Antibody Fv designs against a winged helix-turn-helix domain-containing protein from Bacteroidota

Target (its residues carry no chain label below): MSTHQVFKGDEEIALTQKEFALLEYLLRHKNKVCRRQSIIENVWDIHFEYNTGVIDVYMNALRKKLKISKEDDYLQTIRGIGYVARD

Starting Fv (heavy and light chains, each numbered sequentially): VH: QVQLVQSGAEVKKPGASVKVSCKGSGYTFTDYPIHWVRQAPGQRLEWIGEIDPEDGETKYNQKFKGRVTLTVDISASTAYMELSSLRSEDTAVYYCARQNDELADAFDIWGQGTLVTVSS VL: DVVMTQSPLSLPVTPGEPASISCRSSQSKSLPIRMIYLNWYLQKPGQSPQLLIYGISNRFSGVPDRFSGSGSGTDFTLKISRVEAEDVGVYYCMQATQDSVTFGQGTKVEIK

Here is the predicted structure of the unmutated complex.
């Protein structure tokens, strides 16, 4: 049973559990760059060195489902470092 | 037992400040944000703001921004709300509440309330 | 800004009968993306509020199963299948987002 909702404007957006966890982590750290290893540790619960390319797959899925445009700048890639959600 | 215990009732004059304390016990204080909510006589609950004890980060209802300051003393497991430039319409019961992220950010524990009366 | 609208604001009930309380949210369009949690509280006379339902439909520990929550989108409902005398008080819906918390106006449930 869902405990939460995600909206863009008036549109409710259906996310998978992992997509939601990723978005939640970024939004709780809004305006702070989340390093790739920190994302893996907190969203995937992996606490050893790991290939973090899975983050990019989920970020692409999030951007598609949320219909993020280049002009919104809401979910930014910080090349070589990680991701940040900006307001 | 898990509880939040607040300081006692206050009577203040317009223009003064009040500082209400909220002591948490029976749980790890730094694991849970503390919210402040007030209720004027016969009125709805009104959110004032939130403080995360882990890093001191605050968020405020814009209605109160500039007049309210939320702080914590981690060593005393105590949160504080200070409201300045008091007016008669600030007369209310002030509650603290603990946010539980595992319960959809619900407030699962509430303090007993602190009546603040602002009168000439 | 967020507005939470409850109806009815006053709900006199006969003991043993069902009760239903509606909550509707409206949202500012200033933020493009938001996470929303919807919770219900009961404030009994002279008491602090207490959690009843979290995450739309989950009963908090110790809450009787005569209480149920439902809803989707912007429309949410709290139901009491058989009202008891101990259920009197003011019921509030609450919406939490990543930035703010907003309560509905409250619904006063009382025995008629």
């Amino acid at each position: 049973m869902s405990t939460h909702q995600v909206f863009k404007g008036d549109e409710e957006i259906a996310l998978t559990q992992k997509e939601f966890a990723l978005l939640e982590y970024l939004l709780r750290h809004k305006n702070k760059v989340c390093r790739r290893q920190s994302i893996i540790e907190n969203v995937w619960d992996i606490h050893f060195e790991y290939n973090t390319g899975v983050i990019d797959v989920y970020m692409n899925a999030l951007r598609k489902k949320l219909k993020i445009s280049k002009e919104d700048d809401y979910l930014q890639t910080i090349r070589g470092i990680g991701y940040v959600a900006r307001d | 037992q898990v509880q939040l215990v607040q300081s006692g009732a206050e009577v203040k004059k317009p223009g003064a400040s009040v500082k209400v304390s909220c002591k948490g016990s029976g749980y790890t204080f730094t694991d849970y944000p503390i919210h402040w909510v007030r209720q004027a006589p016969g009125q709805r609950l009104e959110w004032i703001g939130e403080i995360d004890p882990e890093d001191g980060e605050t968020k405020y209802n814009q209605k109160f921004k500039g007049r309210v300051t939320l702080t914590v003393d981690i060593s005393a497991s105590t949160a504080y709300m200070e409201l300045s430039s008091l007016r008669s319409e600030d007369t209310a019961v002030y509650y603290c509440a603990r946010q539980n992220d595992e319960l959809a950010d619900a407030f699962d524990i509430w303090g007993q309330g602190t009546l603040v009366t602002v009168s000439s | 800004d967020v507005v939470m609208t409850q109806s009815p604001l006053s709900l006199p009930v006969t003991p043993g009968e069902p009760a239903s309380i509606s909550c509707r949210s409206s949202q500012s369009k200033s933020l493009p993306i938001r996470m929303i949690y919807l919770n219900w509280y009961l404030q009994k006379p002279g008491q602090s509020p207490q959690l009843l339902i979290y995450g739309i439909s989950n009963r908090f520990s110790g809450v009787p199963d005569r209480f149920s929550g439902s809803g989707s989108g912007t429309d949410f409902t709290l139901k009491i299948s058989r009202v008891e005398a101990e259920d009197v008080g003011v019921y509030y819906c609450m919406q939490a987002t990543q930035d703010s918390v907003t309560f509905g106006q409250g619904t006063k449930v009382e025995i008629k």

All structures and binding outcomes here come from computation, and none has been measured.

1. Q: Heavy Asp101 forms a salt bridge with target Arg28. Light Ile36 pairs with the Gln5 backbone and rests on Phe7, light Gly55 grazes Ser2 and Thr3, and light Gln98 lies against Leu27. After heavy D101R + light I36T+G55Q+Q98F, does the starting Fv bind more or less avidly?

A: More avidly, the prediction says, and this becomes the current lead. Light Phe98 covers both Leu27 and Arg28, light Gln55 hydrogen-bonds to the Thr3 backbone, and light Thr36 keeps the old contacts. Together these may outweigh placing heavy Arg101 beside the like-charged Arg28.

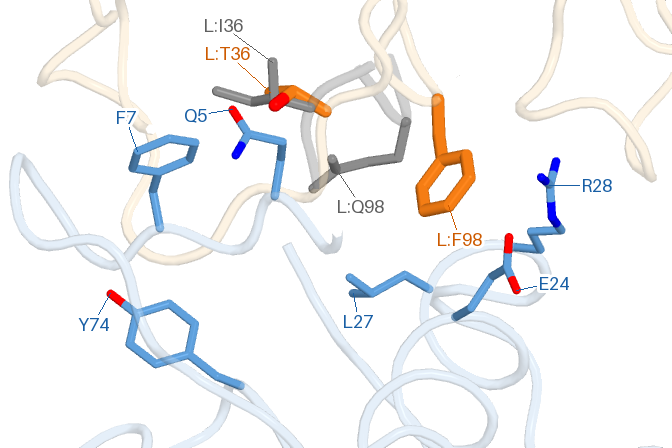
Light I36T+Q98F near target Gln5, Phe7, Leu27 and Arg28, with old side chains gray, new ones orange and target residues blue. Here and below, any dashes link polar atoms that lie close in one sampled model; a bond that most other predictions lack is treated as absent in the text.

2. Q: Heavy Glu57 just reaches Lys32, and light Asp99 forms a salt bridge with Lys30. Is the Fv a worse binder after heavy E57W + light D99W than the current lead?

A: Yes, it is predicted to bind far worse, and it cannot be placed reliably on the target. Replacing acids with bulky rings beside two lysines probably spoils both charge pairing and fit.

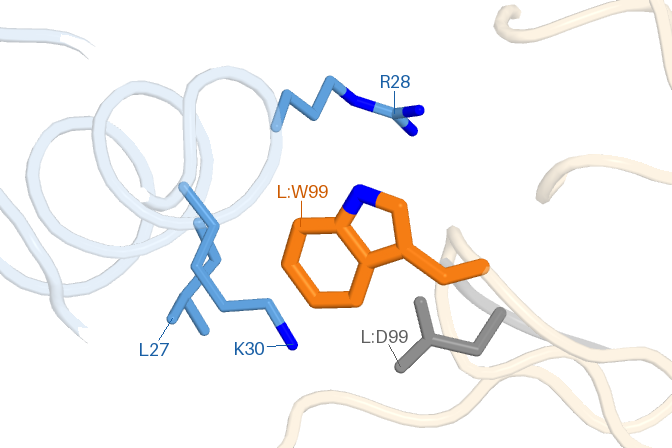
Light D99W with target Leu27, Arg28 and Lys30.

3. Q: Light Pro32 bonds backbone to backbone with Gly9 and leans on Tyr74. Does light P32W weaken or strengthen the association?

A: Neither, as modelled, so the lead stands. Tryptophan keeps both contacts and adds Lys8 and Ile68, but light Thr36 leaves Phe7 and light Gly73 loses a bond to Glu12. Gains and losses may cancel.

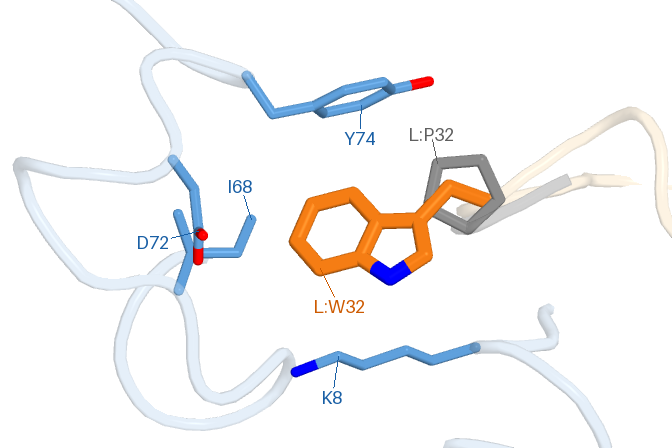
Light P32W with target Lys8, Ile68 and Tyr74.

4. Q: Light Pro32 meets Gly9 and Tyr74, while light Arg34 lies on Phe7 and bonds to the Phe7 and Gly9 backbones. How would light P32K+R34K change engagement with the target?

A: It strengthens predicted engagement and is carried forward. Light Lys32 makes only glancing contact, light Lys34 keeps just the Phe7 backbone bond, and light Ser30 now pairs with Gly9. These contacts do not explain the gain.

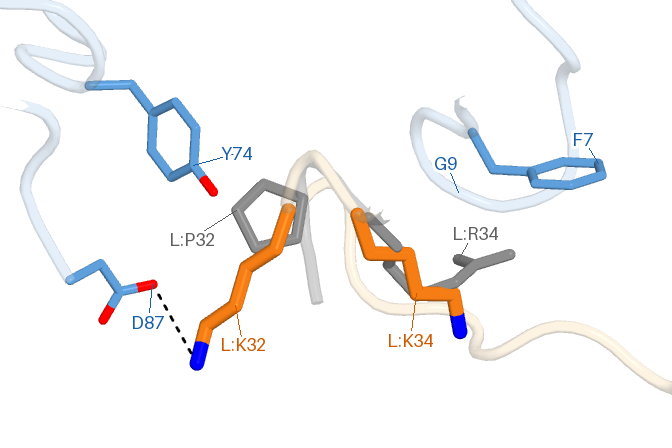
Light P32K+R34K with target Phe7, Gly9, Tyr74 and Asp87.

5. Q: In CDR-L1, light Leu31 skims Lys8 and Gly9, light Ile33 rests on Lys8 and Leu66, and light Lys34 pairs with Phe7. Light Met35 contacts Val6 and the helix residues Phe20, Leu23, Glu24 and Leu27. After light L31I+I33Y+K34V+M35L, does the Fv bind more or less avidly?

A: Far less avidly, by prediction. Light Tyr33 adds Ile68 and Tyr74, but light Leu35 misses Leu23, and neighbouring residues lose contacts with Phe7 and Gly9. The new shapes may unseat the loop.

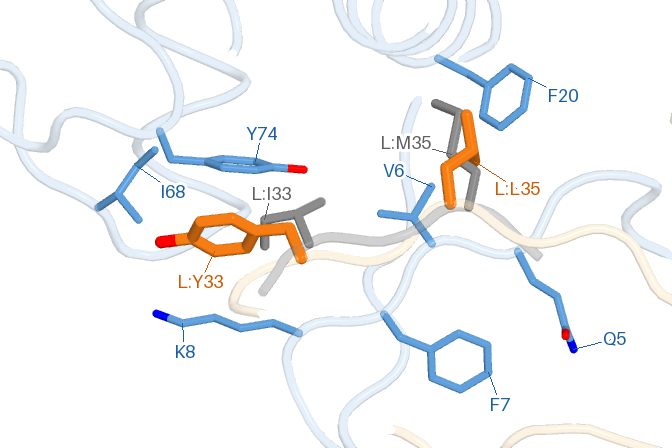
Light I33Y+M35L with target Val6, Lys8, Phe20, Ile68 and Tyr74.

6. Q: Heavy Asp105 forms a salt bridge with Arg28, light Ser30 pairs with Gly9, light Leu31 brushes Lys8 and Gly9, and light Phe98 covers Leu27 and Arg28. Does heavy D105S + light S30F+L31W+F98L make a worse binder than the current lead?

A: Yes, computed binding is worse. Light Leu98 keeps its partners, but the two new rings find little to touch. Losing the salt bridge and the Gly9 bond is a plausible cause.

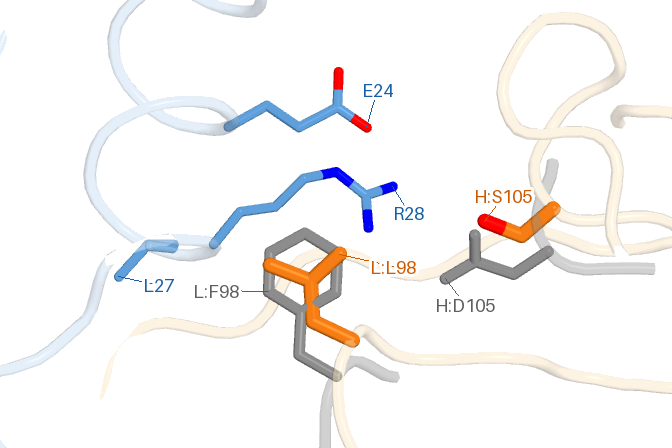
Heavy D105S + light F98L with target Glu24, Leu27 and Arg28.

7. Q: Light Ile56, in CDR-L2, sits against Thr3 and Gln5. Does light I56Y weaken or strengthen the association?

A: It weakens the modelled association, although tyrosine keeps both contacts and adds a hydrogen bond to Gln5. The contacts leave this unexplained, though the compact isoleucine may fit more easily.

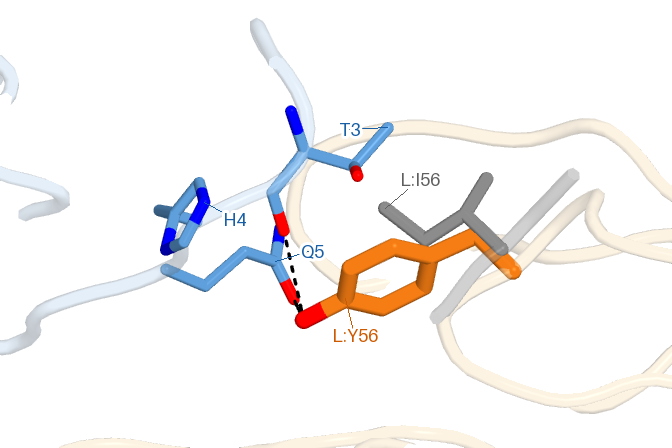
Light I56Y with target Thr3, His4 and Gln5.

8. Q: Light Lys32 is at the fringe of the interface, while light Thr36 pairs with the Gln5 backbone and touches Phe7. How would light K32I+T36A change engagement?

A: Predicted engagement is much weaker, with no dependable binding geometry. Alanine favours strands less than threonine does and may loosen the backbone pairing, but the two mutations cannot be separated.

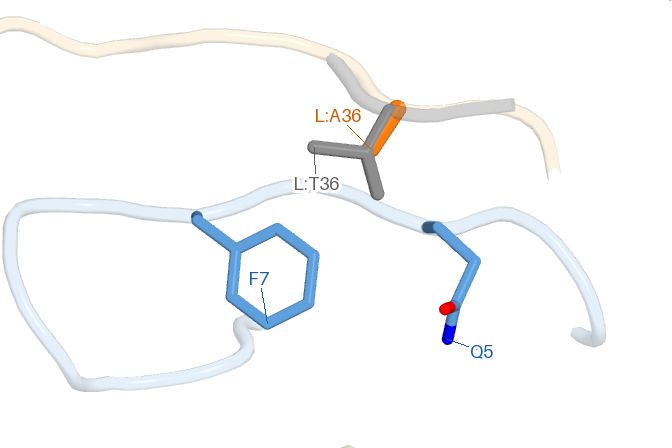
Light T36A with target Gln5 and Phe7.

9. Q: Light Gln27 lies against Phe7 and Asp10. After light Q27M, does the Fv bind more or less avidly?

A: Apparently neither; predicted binding is about the same, and the lead stays. Methionine touches the same residues, suggesting that the amide contributes little.

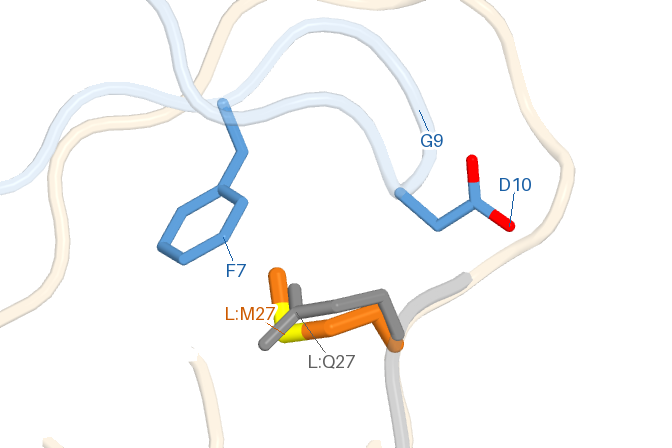
Light Q27M with target Phe7, Gly9 and Asp10.

10. Q: Light Ser28 grazes Gly9 and Asp10, and light Phe98, in CDR-L3, covers Leu27 and Arg28. Is the Fv a worse binder after light S28I+F98S than the current lead?

A: Yes, it is expected to bind worse. Light Ser98 hardly reaches Leu27, light Ile28 finds no lasting partner, and light Ser30 loses its Gly9 bond. Reduced packing on the helix and a shifted CDR-L1 could both contribute.

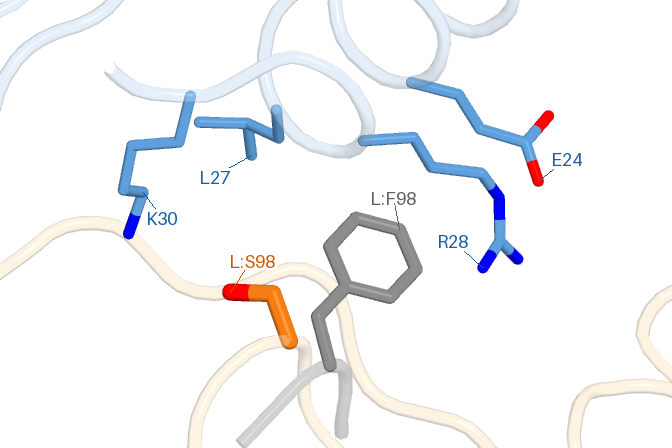
Light F98S with target Glu24, Leu27, Arg28 and Lys30.

11. Q: Light Thr36 meets Gln5 and Phe7, light Ile56 meets Thr3 and Gln5, light Phe98 covers Leu27 and Arg28, and light Asp99 bridges to Lys30. Does light T36N+I56Y+F98E+D99E weaken or strengthen the association?

A: It greatly weakens the computed association, leaving the complex uncertain. Light I56Y was unfavourable alone, and the other mutations may add disruption at the strand and around Lys30.

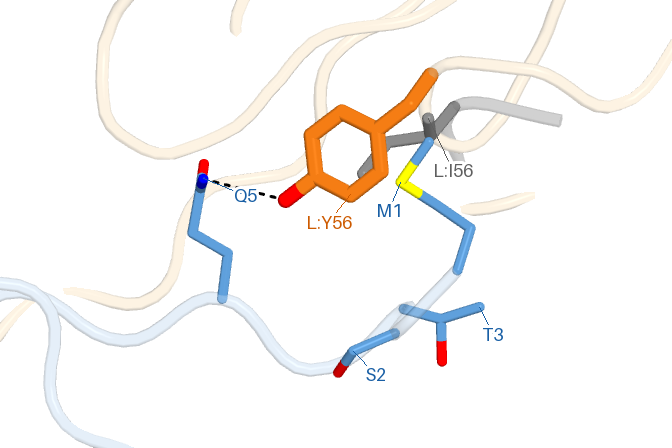
Light I56Y with target Met1, Ser2, Thr3 and Gln5.

12. Q: Light Tyr37 hydrogen-bonds to Glu24 on the target helix. How would light Y37N change engagement?

A: It sharply weakens predicted engagement, and no reliable placement emerges. Asparagine is short and polar, and may offer too little nonpolar surface or favour a different loop shape.

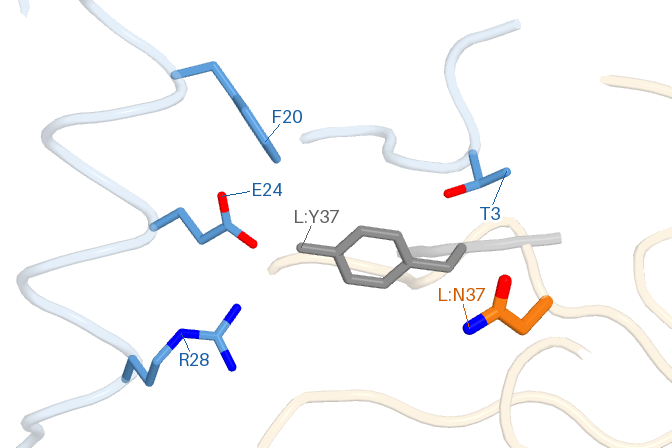
Light Y37N with target Thr3, Phe20, Glu24 and Arg28.

13. Q: The current lead still has light Tyr37 bonded to Glu24. After light Y37T, does the Fv bind more or less avidly?

A: More avidly in the model, making this the current lead. Light Thr37 nestles against His4, heavy Arg101 forms a salt bridge with Glu24, heavy Ala104 reaches Thr3, and heavy Asp105 bonds to His4, although CDR-L1 gives up some Phe7 contact. Removing the ring may let CDR-H3 approach. Asparagine is also small, so threonine's branched shape and methyl group probably matter too.

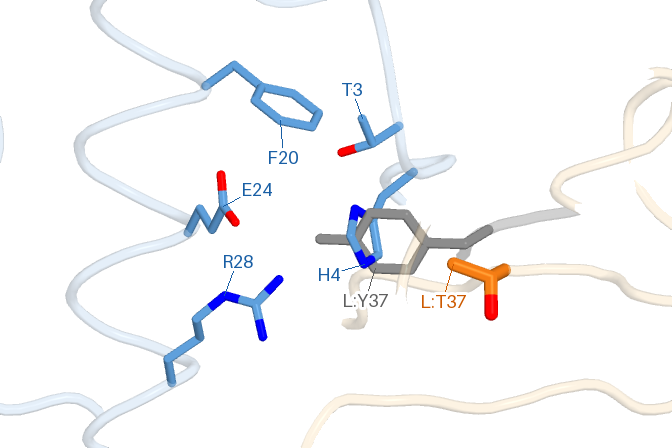
Light Y37T with target Thr3, His4, Phe20 and Glu24.

14. Q: Light Leu31 skims the target, light Lys32 meets Gly9 and Tyr74, light Ile33 sits among Lys8, Leu23 and Leu66, and light Gln55 touches Thr3. Does light L31F+K32H+I33D+Q55T make a worse binder than the current lead?

A: Yes, far worse by prediction, with no trustworthy bound structure. Putting a charged light Asp33 against two leucines is a likely cause, though it is not tested alone.

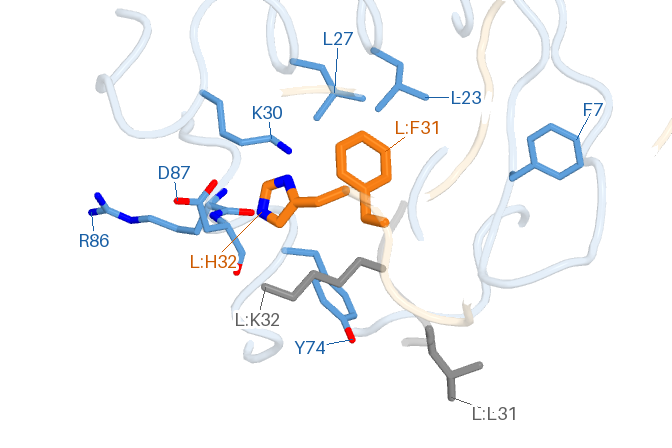
Light L31F+K32H, overlaid on the earlier design's pose, with target Phe7, Tyr74, Arg86 and Asp87.

15. Q: Heavy Arg101 bridges to Glu24 while lying against the like-charged Arg28, and light Leu31 brushes Lys8, Gly9 and Tyr74. Does heavy R101F + light L31F weaken or strengthen the association?

A: Neither, as computed, so the lead is kept. Heavy Phe101 still rests on Arg28, and light Phe31 stays peripheral. Removing an attraction and a repulsion together may come out even.

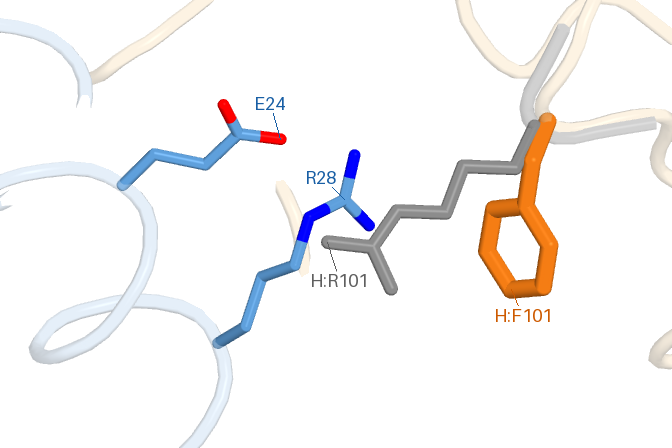
Heavy R101F with target Glu24 and Arg28.

16. Q: Light Leu31 makes only faint contact, light Lys34 pairs with Phe7, light Met35 spans His4, Val6 and the helix, and light Gln55 touches Thr3. How would light L31K+K34R+M35I+Q55G change engagement?

A: It strengthens modelled engagement and becomes the current lead. Light Arg34 adds packing against Phe7 and a bond to the Gly9 backbone, while light Ile35 keeps His4 and the helix but drops Val6. Light Lys31 and light Gly55 scarcely touch the target. New bonds from light Ser28 to Asp10 and light Thr37 to Thr3 suggest a better seated CDR-L1, despite some lost CDR-H3 contacts.

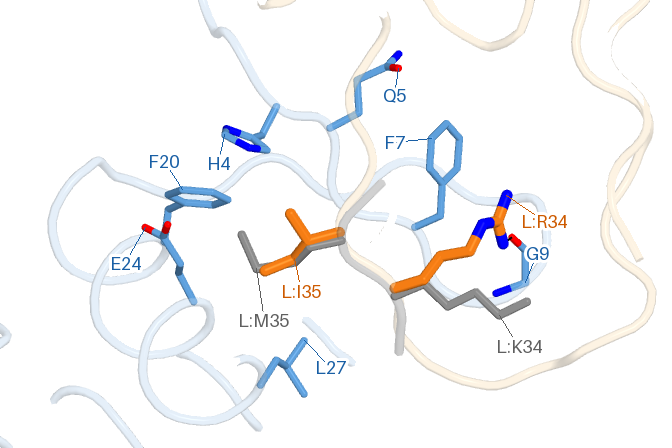
Light K34R+M35I with target His4, Phe7, Gly9, Phe20 and Leu27.

17. Q: Light Thr36 pairs with Gln5, light Gly55 and light Asn58 graze Thr3, and light Phe98 covers Glu24, Leu27 and Arg28. After light T36Q+G55F+N58Q+F98E, does the Fv bind more or less avidly?

A: Apparently neither; predicted binding looks unchanged, and the mutations are not kept. Light Gln36 adds Phe7, light Phe55 lies across Ser2, Thr3 and His4, and light Glu98 keeps Leu27 while bridging to Lys30. These gains may balance lost contacts with Asp10 and the helix.

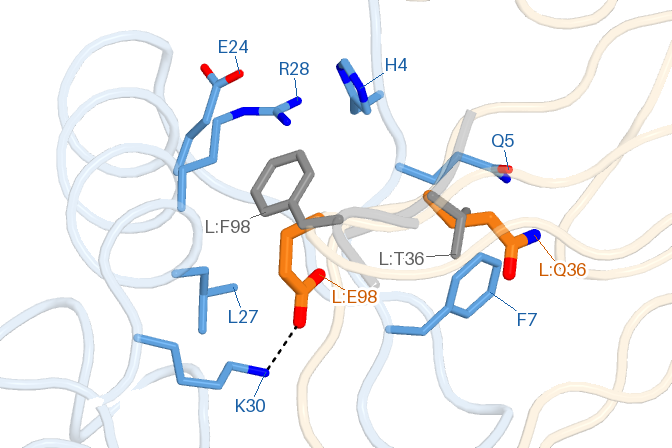
Light T36Q+F98E with target Gln5, Phe7, Leu27 and Lys30.

Design 16 is the best overall and is predicted to bind far better than the starting Fv. It carries heavy D101R + light L31K+P32K+M35I+I36T+Y37T+Q98F.

Final Fv: VH: QVQLVQSGAEVKKPGASVKVSCKGSGYTFTDYPIHWVRQAPGQRLEWIGEIDPEDGETKYNQKFKGRVTLTVDISASTAYMELSSLRSEDTAVYYCARQNRELADAFDIWGQGTLVTVSS VL: DVVMTQSPLSLPVTPGEPASISCRSSQSKSKKIRITTLNWYLQKPGQSPQLLIYGISNRFSGVPDRFSGSGSGTDFTLKISRVEAEDVGVYYCMQATFDSVTFGQGTKVEIK

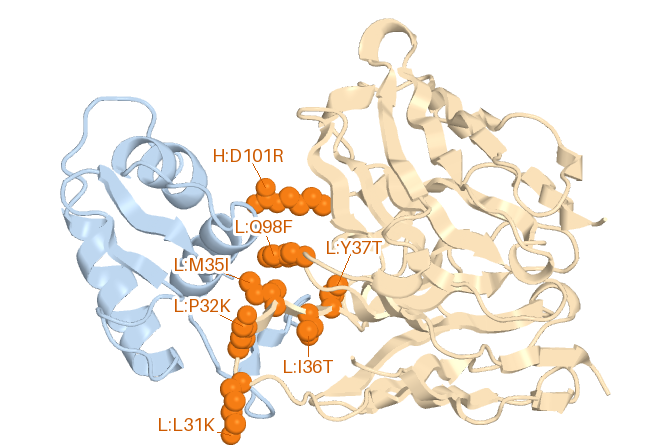
The whole final complex, with the target pale blue, the Fv pale orange and side chains that differ from the start as orange spheres.

The predictions favour a CDR-L1 that runs along the target's strand, with light 32, 34 and 36 bonding backbone to backbone with Gly9, Phe7 and Gln5. Lysine, arginine and threonine fill those positions in the best design. Between them, aliphatic side chains are favoured: isoleucine at light 33 against Lys8 and Leu66, and isoleucine or methionine at light 35 against the helix from Phe20 to Leu27. The clearest single-mutation evidence supports threonine at light 37, beside His4, and isoleucine over tyrosine at light 56.

Around this core, the predictions favour acids facing the target's basic residues: heavy Asp105 at Arg28, light Asp99 at Lys30, and heavy Asp55 and heavy Glu57 at Lys32. Light 98 seems to need enough length to cover Leu27, as phenylalanine has, while light 27 and heavy 101 tolerate some change.

The predictions argue against asparagine at light 37 and tyrosine at light 56. Less certainly, because these came in combinations, they disfavour aspartate or tyrosine at light 33, alanine or asparagine at light 36, serine at light 98, and removing the acids that face Arg28, Lys30 and Lys32.